Researcher: The target is a MIF4G domain-containing protein from Oxyuridae.

Target sequence: MSENRKQQLQVDALGVLSGIPAEKLADHLHQRWLSDECFYRLPAMILAHLYRVDESDGTLMSCCLMHLLSDFRARDSIRKTSPLMFRNSVKVLAEMFSVYRNFDAVVSECLNVPLFVSLQMLADKTASEKDIQVLAEILSSHGILLSTVKPKLCDDLVIQVRNHLCDSNFTSTTRRLLLKINDLWTYNWELDSAPECILSFYGKTSKEPEEVEPKPQKRFQYMEQESVV

Starting nanobody, numbered sequentially along the chain: QVQLVESGGGLVQPGGSLRLSCAASGFIFKYGILNWYRQVPGQGLEWVTSILLDGTALYADSVKGRFTVSRDNPKSTVSLQMNSLKPEDTGVYYCMARKVFRPKGRHWGQGTQVTVSS

The predicted pose of the binder on its target:
């Protein structure tokens, strides 16, 4: 999603917010973030925008925080009931952590355990292929942040990814994603630092022959667009 | 209109215990972060502990394992149990309340003196 479209979604969401009590809006956001696997970025984008314009009395942010903490406390029950809802809750937690870190150091510090415990659950002995895919997506999007906040715990997650790459019988699409995480980790979460052959491998889809791709001029587009949050 | 009143300070011997309490009025506790700070003689204001809306707590390294913060939202109180007190813990202890994400809206109590000496 382009930066201009993200800004327009934030503007549209503000229009809706003007007519809804903060507690009810937070409840609606919470129901959506648990049930809709594609919704996980919008709550964080709304809160980041409201903070930037200094329009919020903080009630919406507080209610969303309480929902995050409640989801974490109930994580085992949520996962047993619906692995999809658990995965969605962890995706939202990761997005919200990246936003709250800029707003409130106390909140950010208190979310470290919920975040890393939840991420570790996505790679535990009972993890499905979908769980590992979500972990890899979160690491791809937030690896710099995670390695800055808790470098040892972030390294432990990558080791768990390596263990699954070696031990689990996942699809080749999943294995490519896990391999990309290891390459990102090796190059300090800056894939531009990787050798050109590695960039080419991930810049081209599995539909193209990699060994006959000597045309280097097309690689720039993905890296410039993906680096902004 | 927001008022915070600390109590429970006093003189105690090294290794002793004290329990501080802070009562709030005019503040909506369920949306608040509650904090304890201390003014140690010859030093600036030092953060001691914070407790989140749901009871999740953070502690300064110097007090970890010895101090326990708790909150009672129905009674609008936050408490600090201080065990194994050291002379270095001597100071004026302040409670501070604020909403999450609103650092400018801090409300401070008047402070309560804690003295640890033989």
């Amino acid at each position: 999603m382009s930066e201009n479209r993200k800004q327009q979604l934030q503007v549209d969401a503000l229009g809706v917010l003007s007519g809804i009590p903060a507690e009810k809006l937070a409840d609606h956001l919470h129901q959506r973030w648990l049930s809709d696997e594609c919704f996980y970025r919008l709550p964080a984008m709304i809160l980041a925008h409201l903070y930037r314009v200094d329009e919020s009395d903080g009630t919406l942010m507080s209610c969303c925080l309480m929902h995050l903490l409640s989801d974490f406390r109930a994580r085992d029950s949520i996962r047993k009931t619906s692995p999809l809802m658990f995965r969605n809750s962890v995706k939202v937690l990761a997005e919200m952590f990246s936003v709250y870190r800029n707003f409130d150091a106390v909140v950010s510090e208190c979310l470290n355990v919920p975040l890393f415990v939840s991420l570790q659950m996505l790679a535990d002995k009972t993890a499905s292929e979908k769980d590992i895919q979500v972990l890899a997506e979160i690491l791809s999007s937030h690896g710099i942040l995670l390695s800055t906040v808790k470098p040892k715990l972030c390294d432990d997650l990558v080791i768990q990814v390596r263990n699954h790459l070696c031990d689990s019988n996942f699809t080749s699409t999943t294995r490519r994603l896990l391999l990309k995480i290891n390459d990102l980790w090796t190059y300090n979460w800056e894939l531009d630092s990787a050798p050109e052959c590695i960039l080419s491998f991930y810049g081209k889809t599995s539909k193209e022959p990699e060994e006959v791709e000597p045309k280097p001029q097309k690689r720039f587009q993905y890296m410039e667009q993906e680096s902004v949050v | 209109q927001v008022q915070l009143v600390e109590s429970g300070g006093g003189l105690v011997q090294p290794g002793g215990s004290l329990r501080l309490s802070c009562a709030a009025s005019g503040f909506i506790f369920k949306y608040g972060i509650l904090n304890w700070y201390r003014q140690v003689p010859g030093q600036g204001l030092e953060w001691v502990t914070s407790i989140l809306l749901d009871g999740t707590a953070l502690y300064a390294d110097s007090v970890k394992g010895r101090f326990t913060v708790s909150r009672d939202n129905p009674k609008s109180t936050v408490s600090l149990q201080m065990n194994s007190l050291k002379p270095e813990d001597t100071g004026v202890y302040y409670c501070m309340a604020r909403k999450v994400f609103r650092p400018k809206g801090r409300h401070w109590g008047q402070g309560t003196q804690v003295t640890v000496s033989s």

Every structure and binding outcome here is predicted rather than measured.

What does I33V, in the binder's CDR1, do?

Modeller: It is predicted to impair binding. Valine still meets target Val106, but binder Thr56 and Leu58 lose their contacts around target Glu109 and Cys110. CDR3 gains some contacts, apparently too little to compensate.

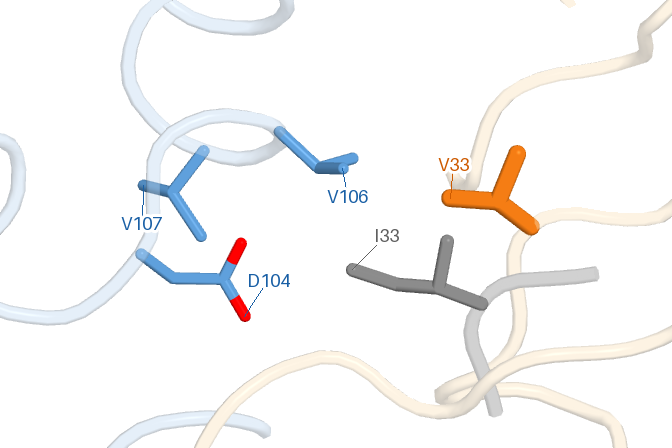
I33V near target Asp104, Val106 and Val107, with the old side chain gray, the new one orange and target residues blue. Each close-up shows one of several predicted models, with close polar atoms joined by dashes; some don't hold up in repeat predictions, and the text doesn't count them.

Researcher: What about Y31F, in the same loop?

Modeller: That candidate is a far poorer predicted binder. Tyr31 hydrogen-bonds to target Glu23 and rests against Thr59 and Cys63. Phenylalanine lacks the hydroxyl for that bond, which may matter in this design, but the complex is too uncertain to confirm it.

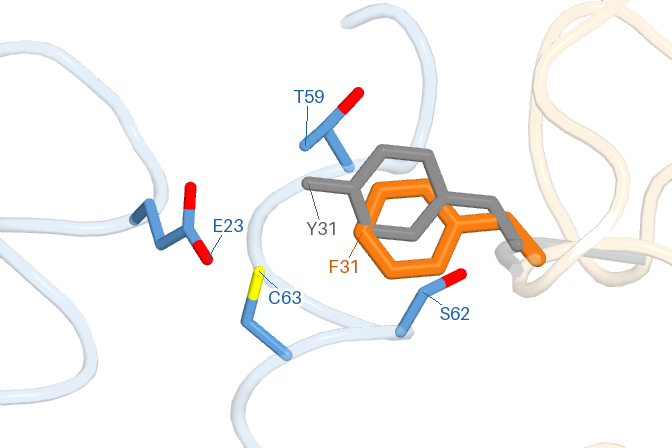
Y31F with target Glu23, Thr59, Ser62 and Cys63.

Researcher: How does L58Y fare in CDR2?

Modeller: It is predicted to diminish binding sharply. Leucine lies against target Glu109 and Cys110, whereas tyrosine only grazes Glu109, and binder Thr56 loses Cys110 too. The rigid ring probably fits this helical surface badly.

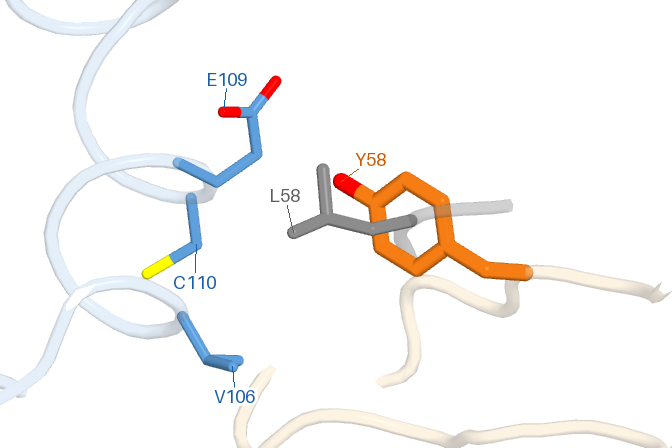
L58Y with target Val106, Glu109 and Cys110.

Researcher: And R98K, in CDR3?

Modeller: The mutation is predicted to destabilize the complex severely. Arg98 forms a salt bridge with target Asp104, and with lysine no reliable arrangement emerges. Since the charge is retained, arginine's reach and broad hydrogen-bonding group may be what counts.

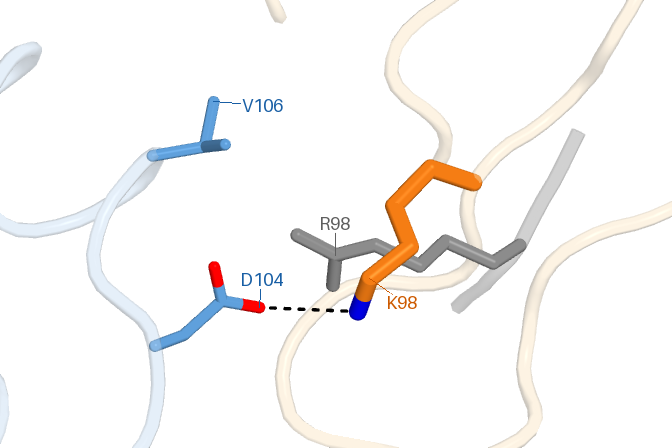
R98K with target Asp104 and Val106.

Researcher: What happens with F101V, also in CDR3?

Modeller: It is predicted to impair binding greatly. Phe101 nestles among target Met61, Tyr100, Phe103, Asp104 and Val107, with a backbone hydrogen bond to Asp104. The variant cannot be placed with confidence; valine is probably too short for this largely hydrophobic pocket.

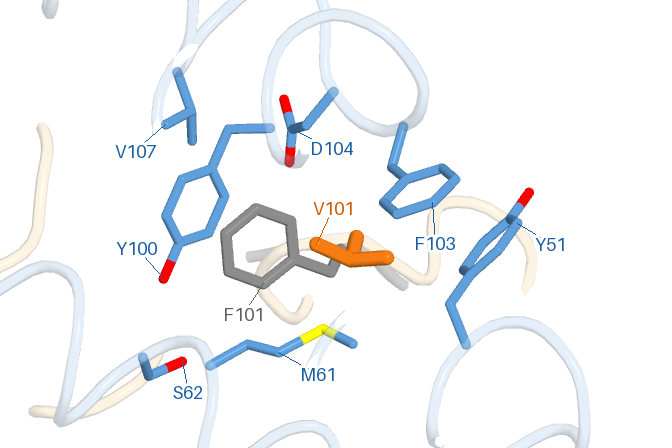
F101V with target Tyr51, Met61, Ser62, Tyr100, Phe103, Asp104 and Val107.

Researcher: What does S50Y do in CDR2?

Modeller: It gives a poorer predicted binder. Serine only brushes target Val106, and tyrosine makes fuller contact. However, binder Ile33 loses Val106, Thr56 loses target Cys110, and binder Asp54 sits less closely against target Arg73. The ring seems to displace its neighbours.

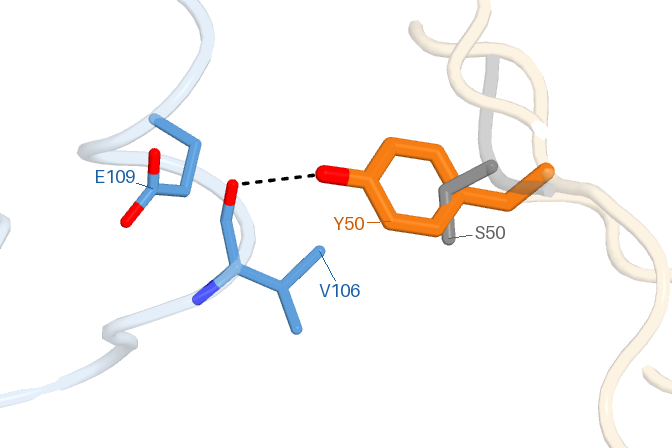
S50Y with target Val106 and Glu109.

Researcher: How about V100Y in CDR3?

Modeller: That is predicted to destabilize the complex heavily. Binder Val100 fits against target Leu65 and Val107, while the tyrosine variant has no dependable binding geometry. I infer that this hydrophobic spot lacks room for a large ring.

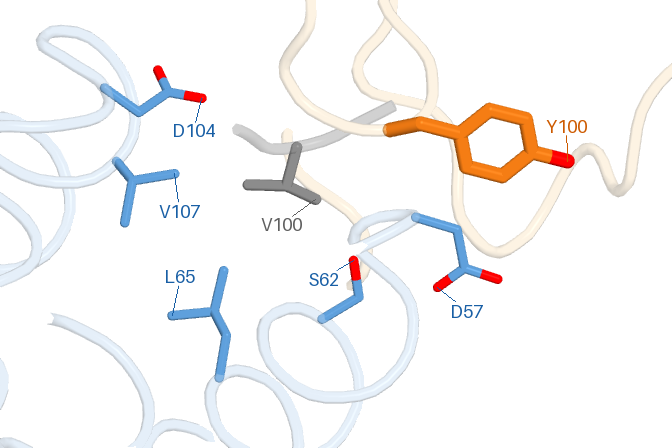
V100Y laid onto the earlier design's pose, with target Asp57, Ser62, Leu65, Asp104 and Val107.

Researcher: And G105E, further along CDR3?

Modeller: It is predicted to improve binding and becomes the incumbent. Neither glycine nor glutamate touches the target consistently. Binder Lys99 gains a hydrogen bond to the backbone of target Asp57, while binder Arg102 loses its hold on that residue. Replacing a flexible glycine might steady the loop, but the contacts don't explain the gain.

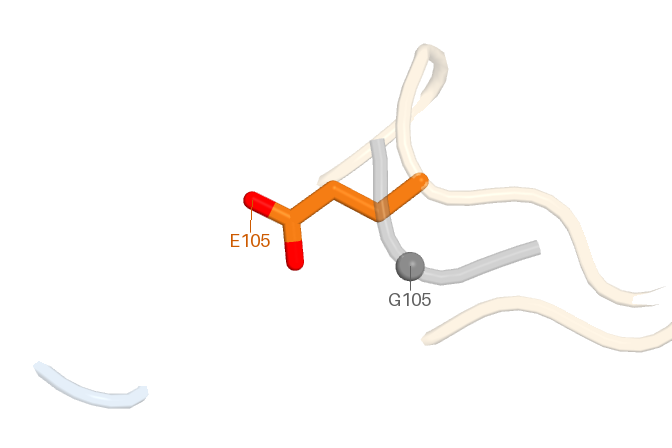
G105E, with no target residue close enough to draw.

Researcher: What does L52I do in CDR2 of that incumbent?

Modeller: It is predicted to boost binding, so the incumbent is now G105E/L52I. Both isomers contact target Cys110, and the contacts reveal no cause. Isoleucine branches nearer the backbone, which may suit the local shape.

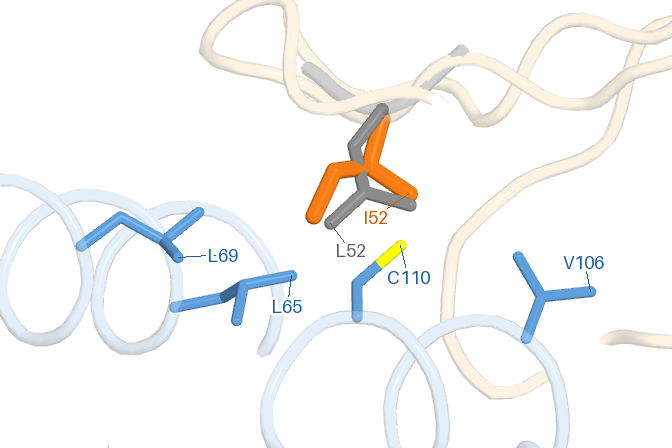
L52I with target Leu65, Leu69, Val106 and Cys110.

Researcher: What about L58A?

Modeller: This candidate is a poorer predicted binder than the incumbent. Leu58 spans target Val106, Glu109 and Cys110; alanine keeps only Glu109, although binder Ser50 picks up Val106. Taken with the tyrosine result, this suggests a need for a medium-sized aliphatic side chain.

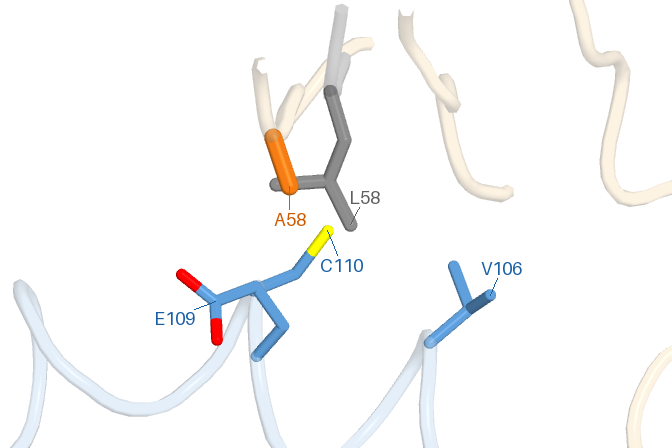
L58A with target Val106, Glu109 and Cys110.

Researcher: How does R98I compare?

Modeller: It is predicted to diminish binding drastically. Isoleucine cannot form the salt bridge to target Asp104, and the binder's placement becomes uncertain. As with lysine, the likely cost is losing arginine's particular pairing with that carboxylate.

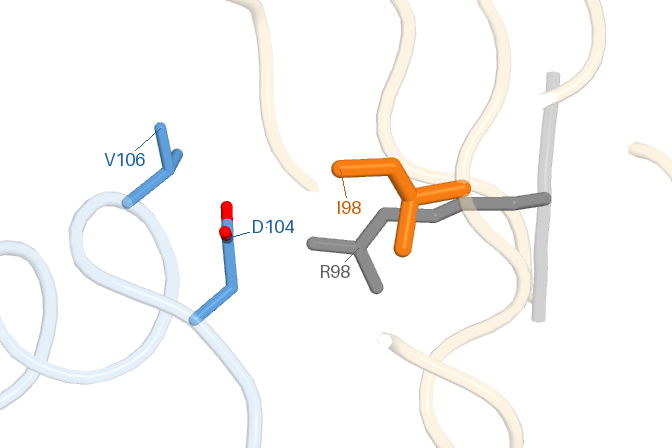
R98I with target Asp104 and Val106.

Researcher: And G55R, in CDR2?

Modeller: Predicted binding is essentially unchanged, and the incumbent stays. Neither glycine nor arginine makes lasting contact with the target, so the added charge appears to have no partner.

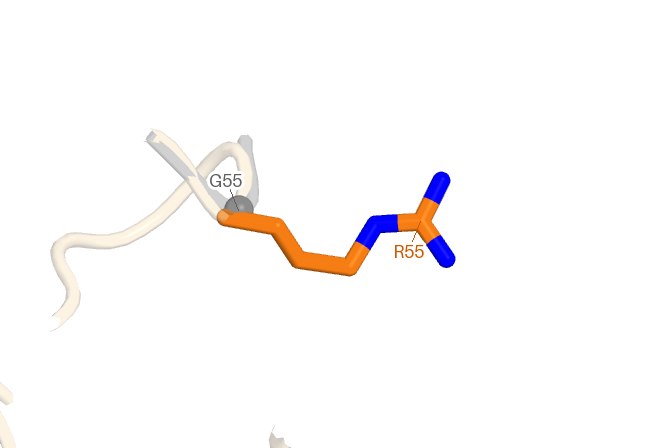
G55R, with no target residue near enough to show.

Researcher: What comes of F101M?

Modeller: It is predicted to stabilize the complex, making G105E/L52I/F101M the incumbent. Methionine keeps phenylalanine's contacts with target Tyr51, Met61, Tyr100 and Phe103, and the backbone hydrogen bond to Asp104. It also reaches target Leu47 and Val99, while binder Val100 gains contact with target Tyr100. A long, flexible chain probably follows the pocket better than a rigid ring or a short valine.

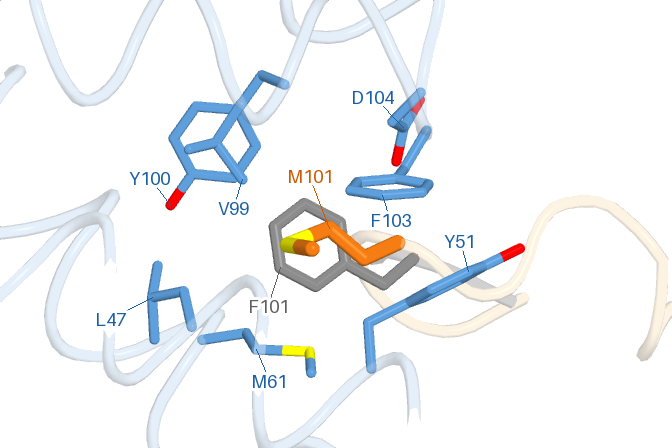
F101M with target Leu47, Tyr51, Met61, Val99, Tyr100, Phe103 and Asp104.

Researcher: What is the effect of I52R?

Modeller: It yields a much poorer predicted binder. In the incumbent, Ile52 sits against target Leu69 and Cys110; with arginine, no trustworthy complex emerges. A long, charged side chain is presumably ill suited to this nonpolar patch.

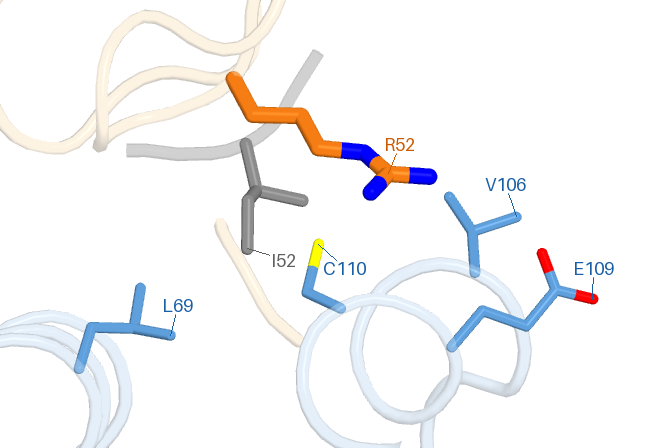
I52R with target Leu69, Val106, Glu109 and Cys110.

Researcher: And D54E, in the binder's CDR2?

Modeller: It is predicted to impair binding. Glutamate preserves the salt bridge to target Arg73 but gives up aspartate's snug fit against Leu69 and Arg73. Binder Met101 also loses target Leu47, and Ser50 loses target Val106, though Tyr31 gains target Met66. The extra methylene may shift the binder slightly.

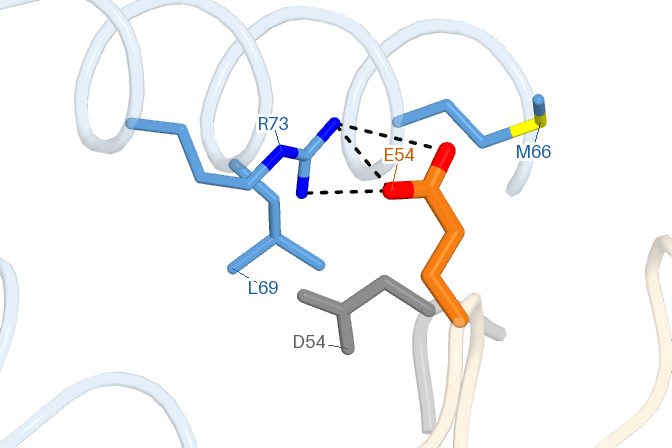
D54E with target Met66, Leu69 and Arg73.

Researcher: What does Y31F do on the current incumbent?

Modeller: Predicted binding is about level, so the incumbent is kept. The hydrogen bond to target Glu23 disappears, but the ring still lies against Glu23, Thr59, Ser62 and Cys63, and the backbone bond to Ser62 persists. This mutation is very costly in the starting design, so the intervening changes may make the hydroxyl dispensable.

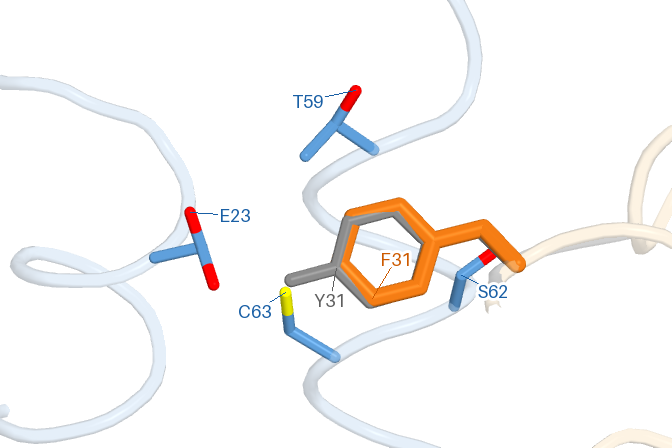
Y31F with target Glu23, Thr59, Ser62 and Cys63.

Researcher: Which design is best overall?

Modeller: The one carrying L52I/F101M/G105E. It is a far better predicted binder than the start, with a confidently modelled interface.

Final sequence: QVQLVESGGGLVQPGGSLRLSCAASGFIFKYGILNWYRQVPGQGLEWVTSIILDGTALYADSVKGRFTVSRDNPKSTVSLQMNSLKPEDTGVYYCMARKVMRPKERHWGQGTQVTVSS

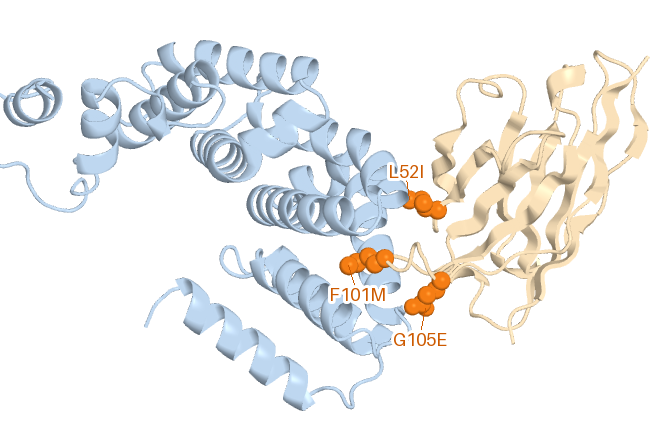
The final complex, with the target pale blue, the binder pale orange and side chains that differ from the start as orange spheres.

Researcher: What does this target want from a binder?

Modeller: The predictions favor well-fitted hydrophobic side chains flanked by salt bridges. In CDR3, that means methionine at 101 for the pocket around target Tyr51, Met61 and Phe103, compact valine at 100 against target Leu65, and arginine at 98 for target Asp104. Glutamate at 105 is favored for unclear reasons, despite lying near the like charge of the target's Asp54.

In CDR2, they favor isoleucine at 52 and leucine at 58 around target Cys110, and aspartate at 54 for target Arg73. In CDR1, isoleucine is preferred to valine at 33, and tyrosine is the safer ring at 31, since phenylalanine is tolerated only in the improved design.

They disfavor tyrosine at binder positions 50, 58 and 100, short side chains at 58 and 101, and arginine at 52. Even swaps that preserve charge at 54 and 98 are predicted to weaken binding, so shape appears to matter alongside charge.